# Mutating an antibody Fv against an AraC family transcriptional regulator

The antibody covered a surface formed by the N-terminal loop and neighboring helices of an AraC family transcriptional regulator from Paraflavitalea. All structures and mutational effects came from computation, not from experiment.

Target: MKEVSTLSHQDLEKVLEAARIIENNLKYHYRIPELAEKLLINKNKLKEDFKTAFGIGPYAFLLQKRLEKAKILLMADVNIRSIALSLGFVGYHAETNFIKFFKKNMHQPPAAWRRDQLKNGRIEEANKQSA

Starting Fv: VH: DVQLQESGPSLVKPSQTLSLTCSVTGDSVTNPLWSWIRKFPGNRLEYMGYVLGGGDTYYNPSLKSRISITRDTSKNQYYLDLNSVTTEDTATYYCANILKNYWGQGTLVTVSA VL: DIVLTQSPATLSVTPGNSVSLSCRASQSVSTYLHWYQQKSHESPRLLIKAASTLLSGIPSRFSGSGSGTDFTLSINSVETEDFGMYFCQQSLGQLLTFGGGTKLEIK

Numbering runs sequentially along each chain, and antibody residues are marked heavy or light. The starting design served as the first lead.

## Heavy Tyr50Arg, heavy Leu52Ala and light Leu92Glu

Heavy Tyr50 hydrogen-bonded to target Ser5 and the Leu7 backbone, heavy Leu52 rested on target Leu12, Thr52 and Ala53, and light Leu92 grazed target Gln10. Following these mutations, the target was predicted to be bound far worse than by the current lead. No reliable pose emerged. Burying a charge while shrinking a leucine may have disrupted the nonpolar contacts.

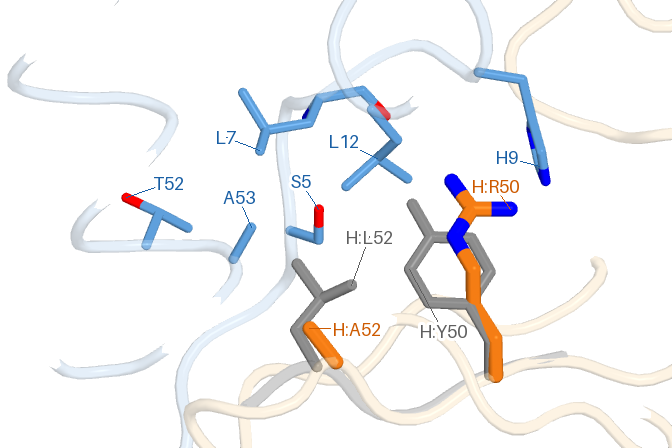
Heavy Leu52Ala and Tyr50Arg are overlaid on the earlier pose near target Ser5, Leu7 and Leu12, with old side chains gray, new ones orange and target residues blue. The close-ups each come from a single predicted structure, whose polar contacts are dashed; the text follows the consensus of the predictions, so the two can differ.

## Heavy Asn31Ser, Asp56Asn and Thr57Val

Heavy Asn31 lay against target Phe54, heavy Asp56 sat near the like-charged target Glu3, and heavy Thr57 paired backbones with target Glu3 and Ser5. This combination was predicted to enhance affinity and became the lead. Heavy Ser31 only brushed target Phe54, heavy Val57 preserved the pairing, and heavy Asn56 still contacted target Glu3. Relief of charge repulsion was a plausible cause, though no candidate isolated it.

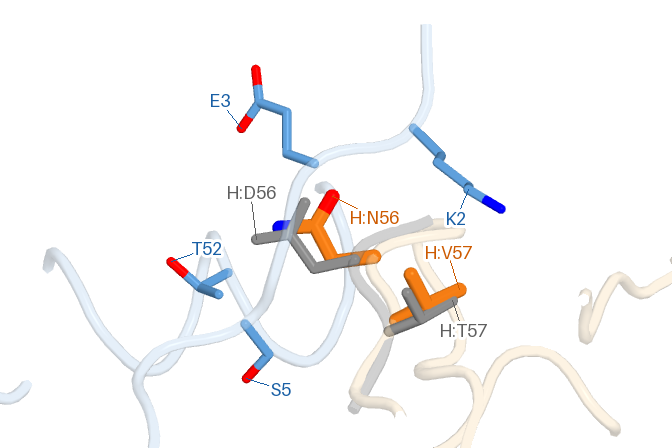
Heavy Asp56Asn and Thr57Val are shown with target Lys2, Glu3 and Ser5.

## Heavy Gly54Tyr, heavy Val57Tyr and light Lys49Trp

Heavy Gly54 skimmed target Ala53 to Gly55, heavy Val57 paired with the N-terminal loop, and light Lys49 grazed target Glu13. Here the mutations sharply lowered predicted binding. The complex could not be modelled with confidence, perhaps because the three aromatic rings lacked room.

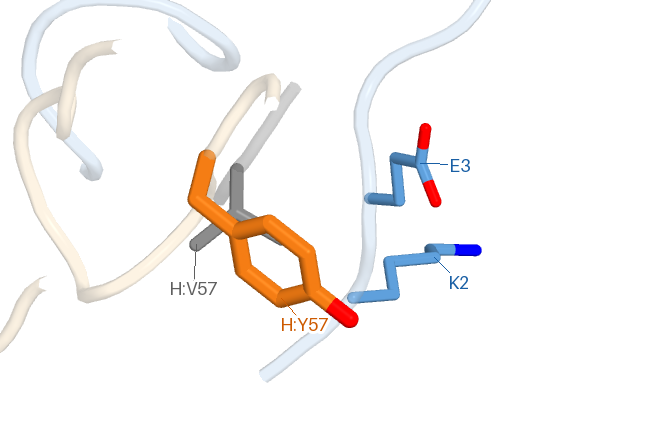
Heavy Val57Tyr is shown with target Lys2 and Glu3.

## Heavy Tyr50Arg, Gly54Val and Val57Ile

Heavy Tyr50 and Val57 hydrogen-bonded to the N-terminal loop, while heavy Gly54 lay lightly against target Ala53 to Gly55. Binding was evaluated for this candidate, and the mutations hurt it in the prediction. Heavy Val54 gained contact with target Phe54 and Gly55, but heavy Arg50 and Ile57 lost the hydrogen bonds, and heavy Leu52 left target Ala53. The added contact apparently could not offset these losses.

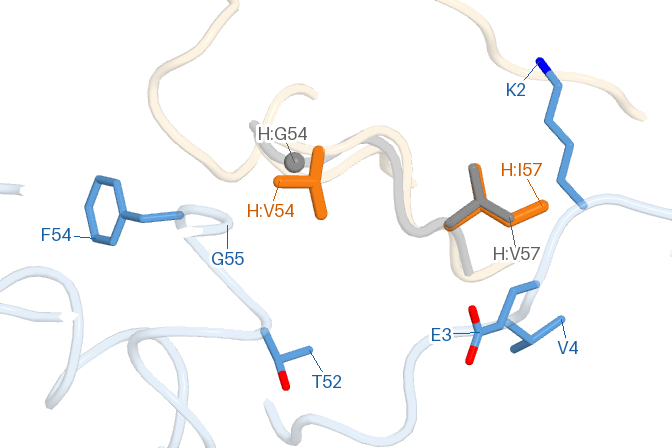
Heavy Val57Ile and Gly54Val are shown with target Glu3, Phe54 and Gly55.

## Heavy Leu33Ala, light Gly93Asp and light Gln94Arg

Heavy Leu33 touched target Leu12, light Gly93 bonded through its backbone to target His9, and light Gln94 bonded to the target backbone at Ser5 and Leu7. The resulting candidate was a tighter predicted binder and became the lead. Light Arg94 kept the bond to target Ser5 and lay along Thr6 and Leu7, whereas light Asp93 made no lasting contact. Heavy Ala33 scarcely reached target Leu12, but heavy Tyr50 now packed there, possibly using the freed space. With hydrogen bonds also lost, the contacts did not fully explain the gain.

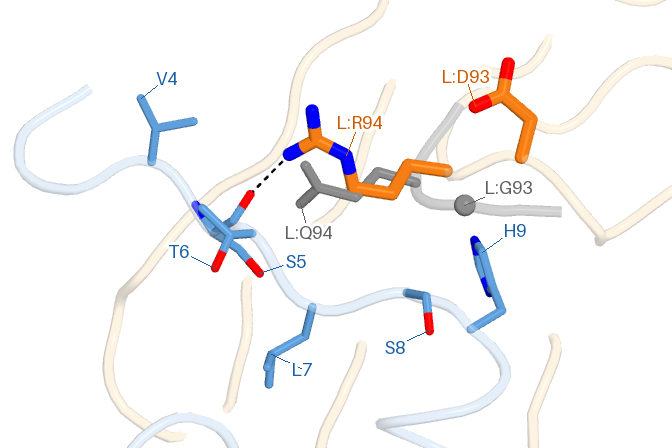
Light Gln94Arg and Gly93Asp are shown with target Val4 to His9.

## Heavy Val57Thr and light Arg94Gln

Heavy Val57 and light Arg94 both bonded to the backbone of the target's N-terminal loop. Judged against the current lead, this candidate's predicted hold was neither firmer nor looser, and the lead was retained. Heavy Thr57 kept the pairing, and light Gln94 bonded to target Ser5 and Leu7. Unless their effects cancelled, these reversions suggested that neither heavy Val57 nor light Arg94 had driven the earlier gains.

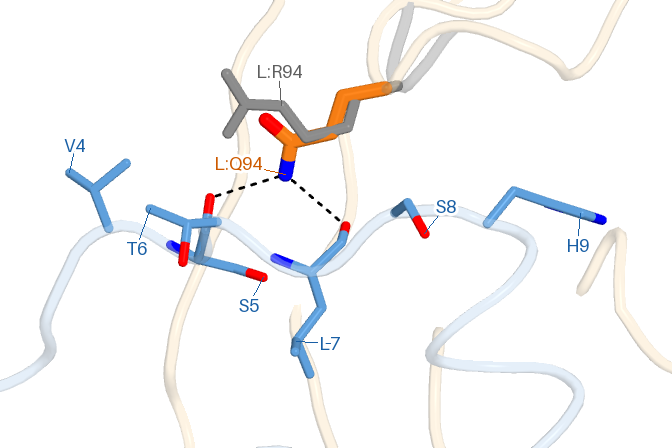
Light Arg94Gln is shown with target Val4 to His9.

## Heavy Asn56Glu, light Leu55Met and light Arg94Asn

Heavy Asn56 contacted target Glu3 and Ser5, light Leu55 had no stable partner, and light Arg94 lay along target Thr6 and Leu7. After these mutations, the target was expected to be bound much worse. Heavy Glu56 restored a negative charge beside target Glu3, and light Met55 remained uninvolved. The shorter light Asn94 bonded to the target Leu7 backbone but lost its packing. Repulsion and reduced coverage probably both contributed.

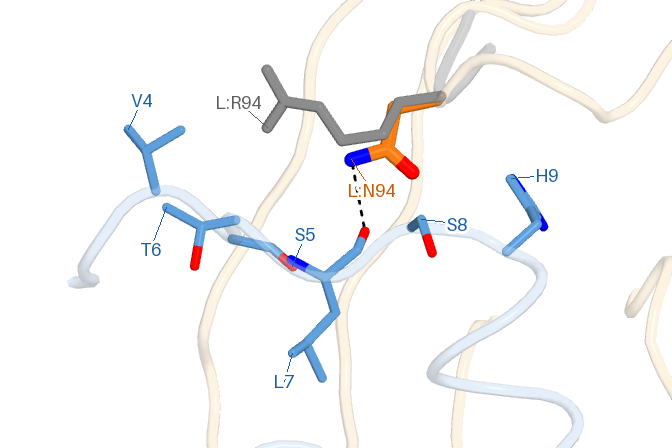
Light Arg94Asn is shown with target Val4 to His9.

## Heavy Gly53Asp and Tyr58Phe

Heavy Gly53 shared a backbone hydrogen bond with target Ala53, and heavy Tyr58 had no consistent contact. The pair was computed to enhance affinity and was carried forward. Heavy Asp53 kept the bond and added packing on target Phe54, while heavy Phe58 still had no partner. Heavy Pro32 left target Leu16, but heavy Thr30 now bonded to target Glu23 and met Phe54 and Phe61. This extension onto an aromatic patch was the likely benefit.

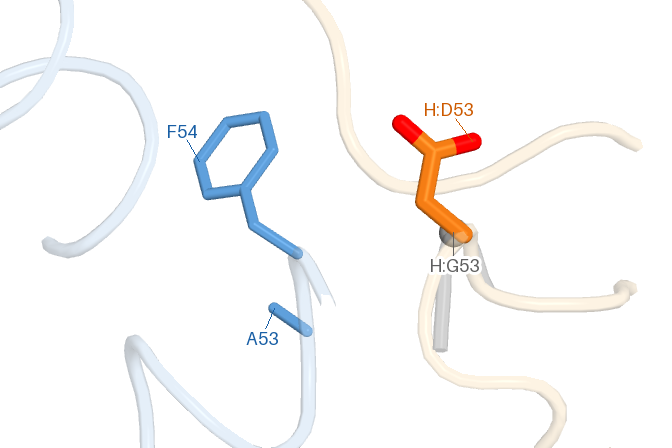
Heavy Gly53Asp is shown with target Ala53 and Phe54.

## Heavy Asp53Gly, light Arg94Asn and light Leu95Pro

Heavy Asp53 contacted target Ala53 and Phe54, light Arg94 engaged target Ser5 to Leu7 and His9, and light Leu95 had no regular partner. Here the mutations lowered predicted binding. Light Asn94 held only the target Leu7 backbone, and light Pro95 added no contact. Heavy Gly53 lost target Phe54, and the heavy Thr30 contacts vanished, suggesting that they depended on heavy Asp53. New packing on target His9 and Leu16 evidently did not compensate.

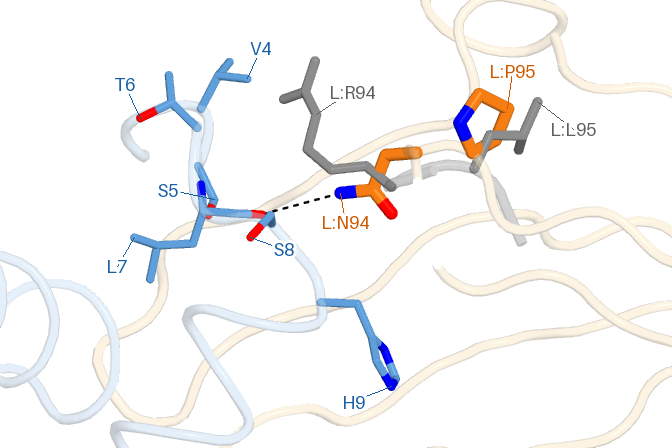
Light Arg94Asn and Leu95Pro are shown with target Val4 to His9.

## Light Asp93Met and Arg94Gly

Light Asp93 brushed target His9, while light Arg94 lined the N-terminal loop. Evaluation of this pair indicated that it severely hurt predicted binding. No dependable pose was found. Glycine lacks a side chain to cover target Thr6 and Leu7, which may have mattered, although the effect of light Met93 could not be separated.

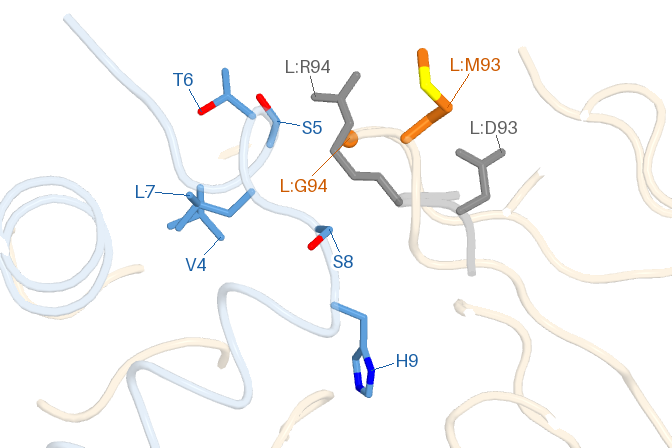
Light Arg94Gly and Asp93Met are shown with target Val4 to His9.

## Heavy Gly54Ala, light Asp93Ser and light Arg94Phe

Heavy Gly54 bonded to the target Ala53 backbone, light Asp93 grazed target His9, and light Arg94 bonded to the target Ser5 backbone. This candidate was a far looser predicted binder than the current lead. Its placement was uncertain. Phenylalanine has no side-chain hydrogen-bond donor, and even alanine may have strained the CDR-H2 turn.

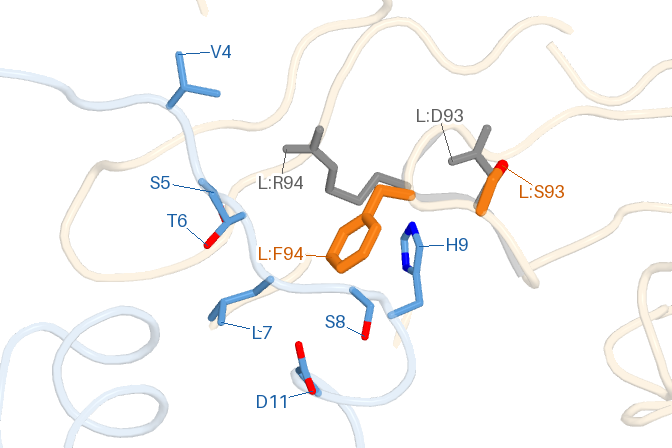
Light Arg94Phe and Asp93Ser are overlaid on the earlier pose beside target Val4 to His9.

## Heavy Asp53Tyr, Gly54Asn and Asn56Lys

Heavy Asp53 and Gly54 both bonded to the target Ala53 backbone, and heavy Asn56 to that of target Glu3. Against the current lead, this candidate's modelled hold was much looser. Heavy Tyr53 packed on target Ala53 to Gly55, heavy Asn54 skimmed target Thr52, and heavy Lys56 touched target Glu3 without forming a salt bridge. All three hydrogen bonds disappeared along with the heavy Thr30 contacts, probably outweighing the new packing.

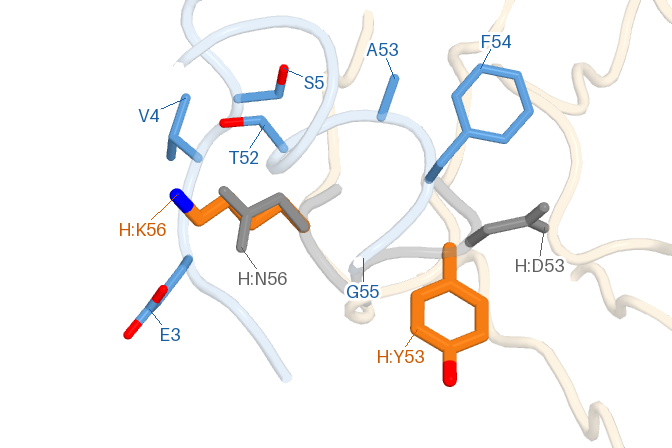
Heavy Asn56Lys and Asp53Tyr are shown with target Glu3, Ser5, Ala53 and Phe54.

## Heavy Leu52Ile, Gly54Leu and Asn56Leu

Heavy Leu52 rested on target Leu12, Thr52 and Ala53, while heavy Gly54 and Asn56 bonded to the target backbone. Following these mutations, the target was predicted to be bound far worse. No trustworthy pose resulted. The branched side chains may have distorted CDR-H2, and leucine could not replace the asparagine's polar amide.

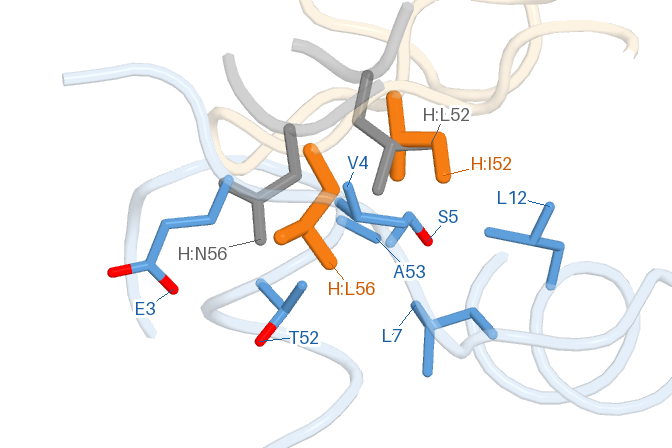
Heavy Asn56Leu and Leu52Ile are overlaid on the earlier pose near target Glu3, Leu12 and Ala53.

## Heavy Asp53Tyr, heavy Gly54Tyr and light Leu96Gln

Heavy Asp53 and Gly54 held the target Ala53 backbone, and light Leu96 lay against target His9. The combination was computed to reduce affinity greatly. Light Gln96 bonded to target His9 and heavy Tyr54 packed on target Phe54 and Gly55, but heavy Tyr53 made only glancing contact. Both backbone bonds were lost and heavy Leu52 left target Leu12 and Ala53, suggesting that the rings displaced CDR-H2.

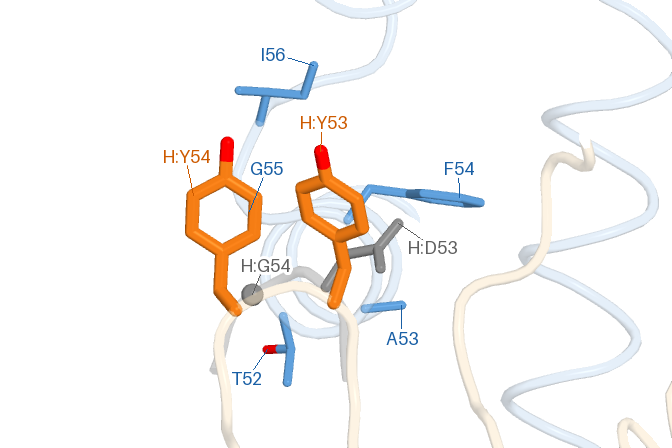
Heavy Gly54Tyr and Asp53Tyr are shown with target Thr52 to Ile56.

## What the predictions favored

The best design carried heavy Asn31Ser, Leu33Ala, Gly53Asp, Asp56Asn, Thr57Val and Tyr58Phe, with light Gly93Asp and Gln94Arg. It was predicted to bind far better than the starting Fv, through a confidently modelled interface.

Final Fv: VH: DVQLQESGPSLVKPSQTLSLTCSVTGDSVTSPAWSWIRKFPGNRLEYMGYVLDGGNVFYNPSLKSRISITRDTSKNQYYLDLNSVTTEDTATYYCANILKNYWGQGTLVTVSA VL: DIVLTQSPATLSVTPGNSVSLSCRASQSVSTYLHWYQQKSHESPRLLIKAASTLLSGIPSRFSGSGSGTDFTLSINSVETEDFGMYFCQQSLDRLLTFGGGTKLEIK

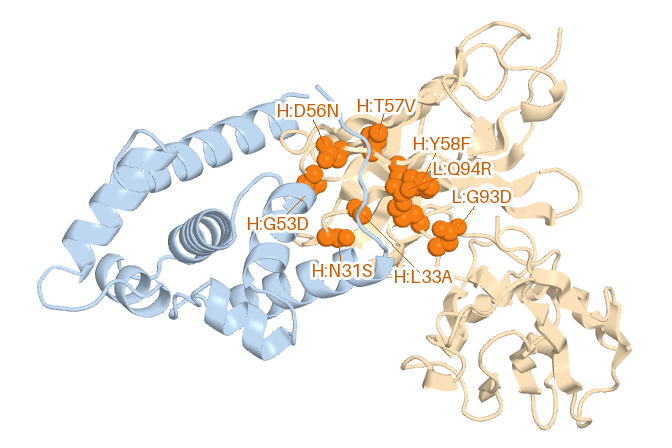
The final complex is shown with the target pale blue, the binder pale orange and side chains that differ from the start as orange spheres.

Along the target's N-terminal loop, the predictions favored backbone hydrogen bonding: tyrosine at heavy 50, neutral asparagine at heavy 56, valine or threonine at heavy 57, and a long donor, arginine or glutamine, at light 94. On the helices, they favored leucine at heavy 52 against target Leu12 and Ala53, with aspartate at heavy 53 and glycine at heavy 54 bonding to the Ala53 backbone. Heavy Thr30 met target Glu23, Phe54, Phe61 and Lys65, heavy Leu99 covered target Leu12, Glu13 and Leu16, and light Leu96 rested on target His9.

The predictions disfavored a negative charge beside target Glu3, added aromatic bulk in CDR-H2, and short or nonpolar residues at light 94. Every candidate that replaced heavy Gly54 also fared worse. Because mutations always came in groups, these preferences remained inferences.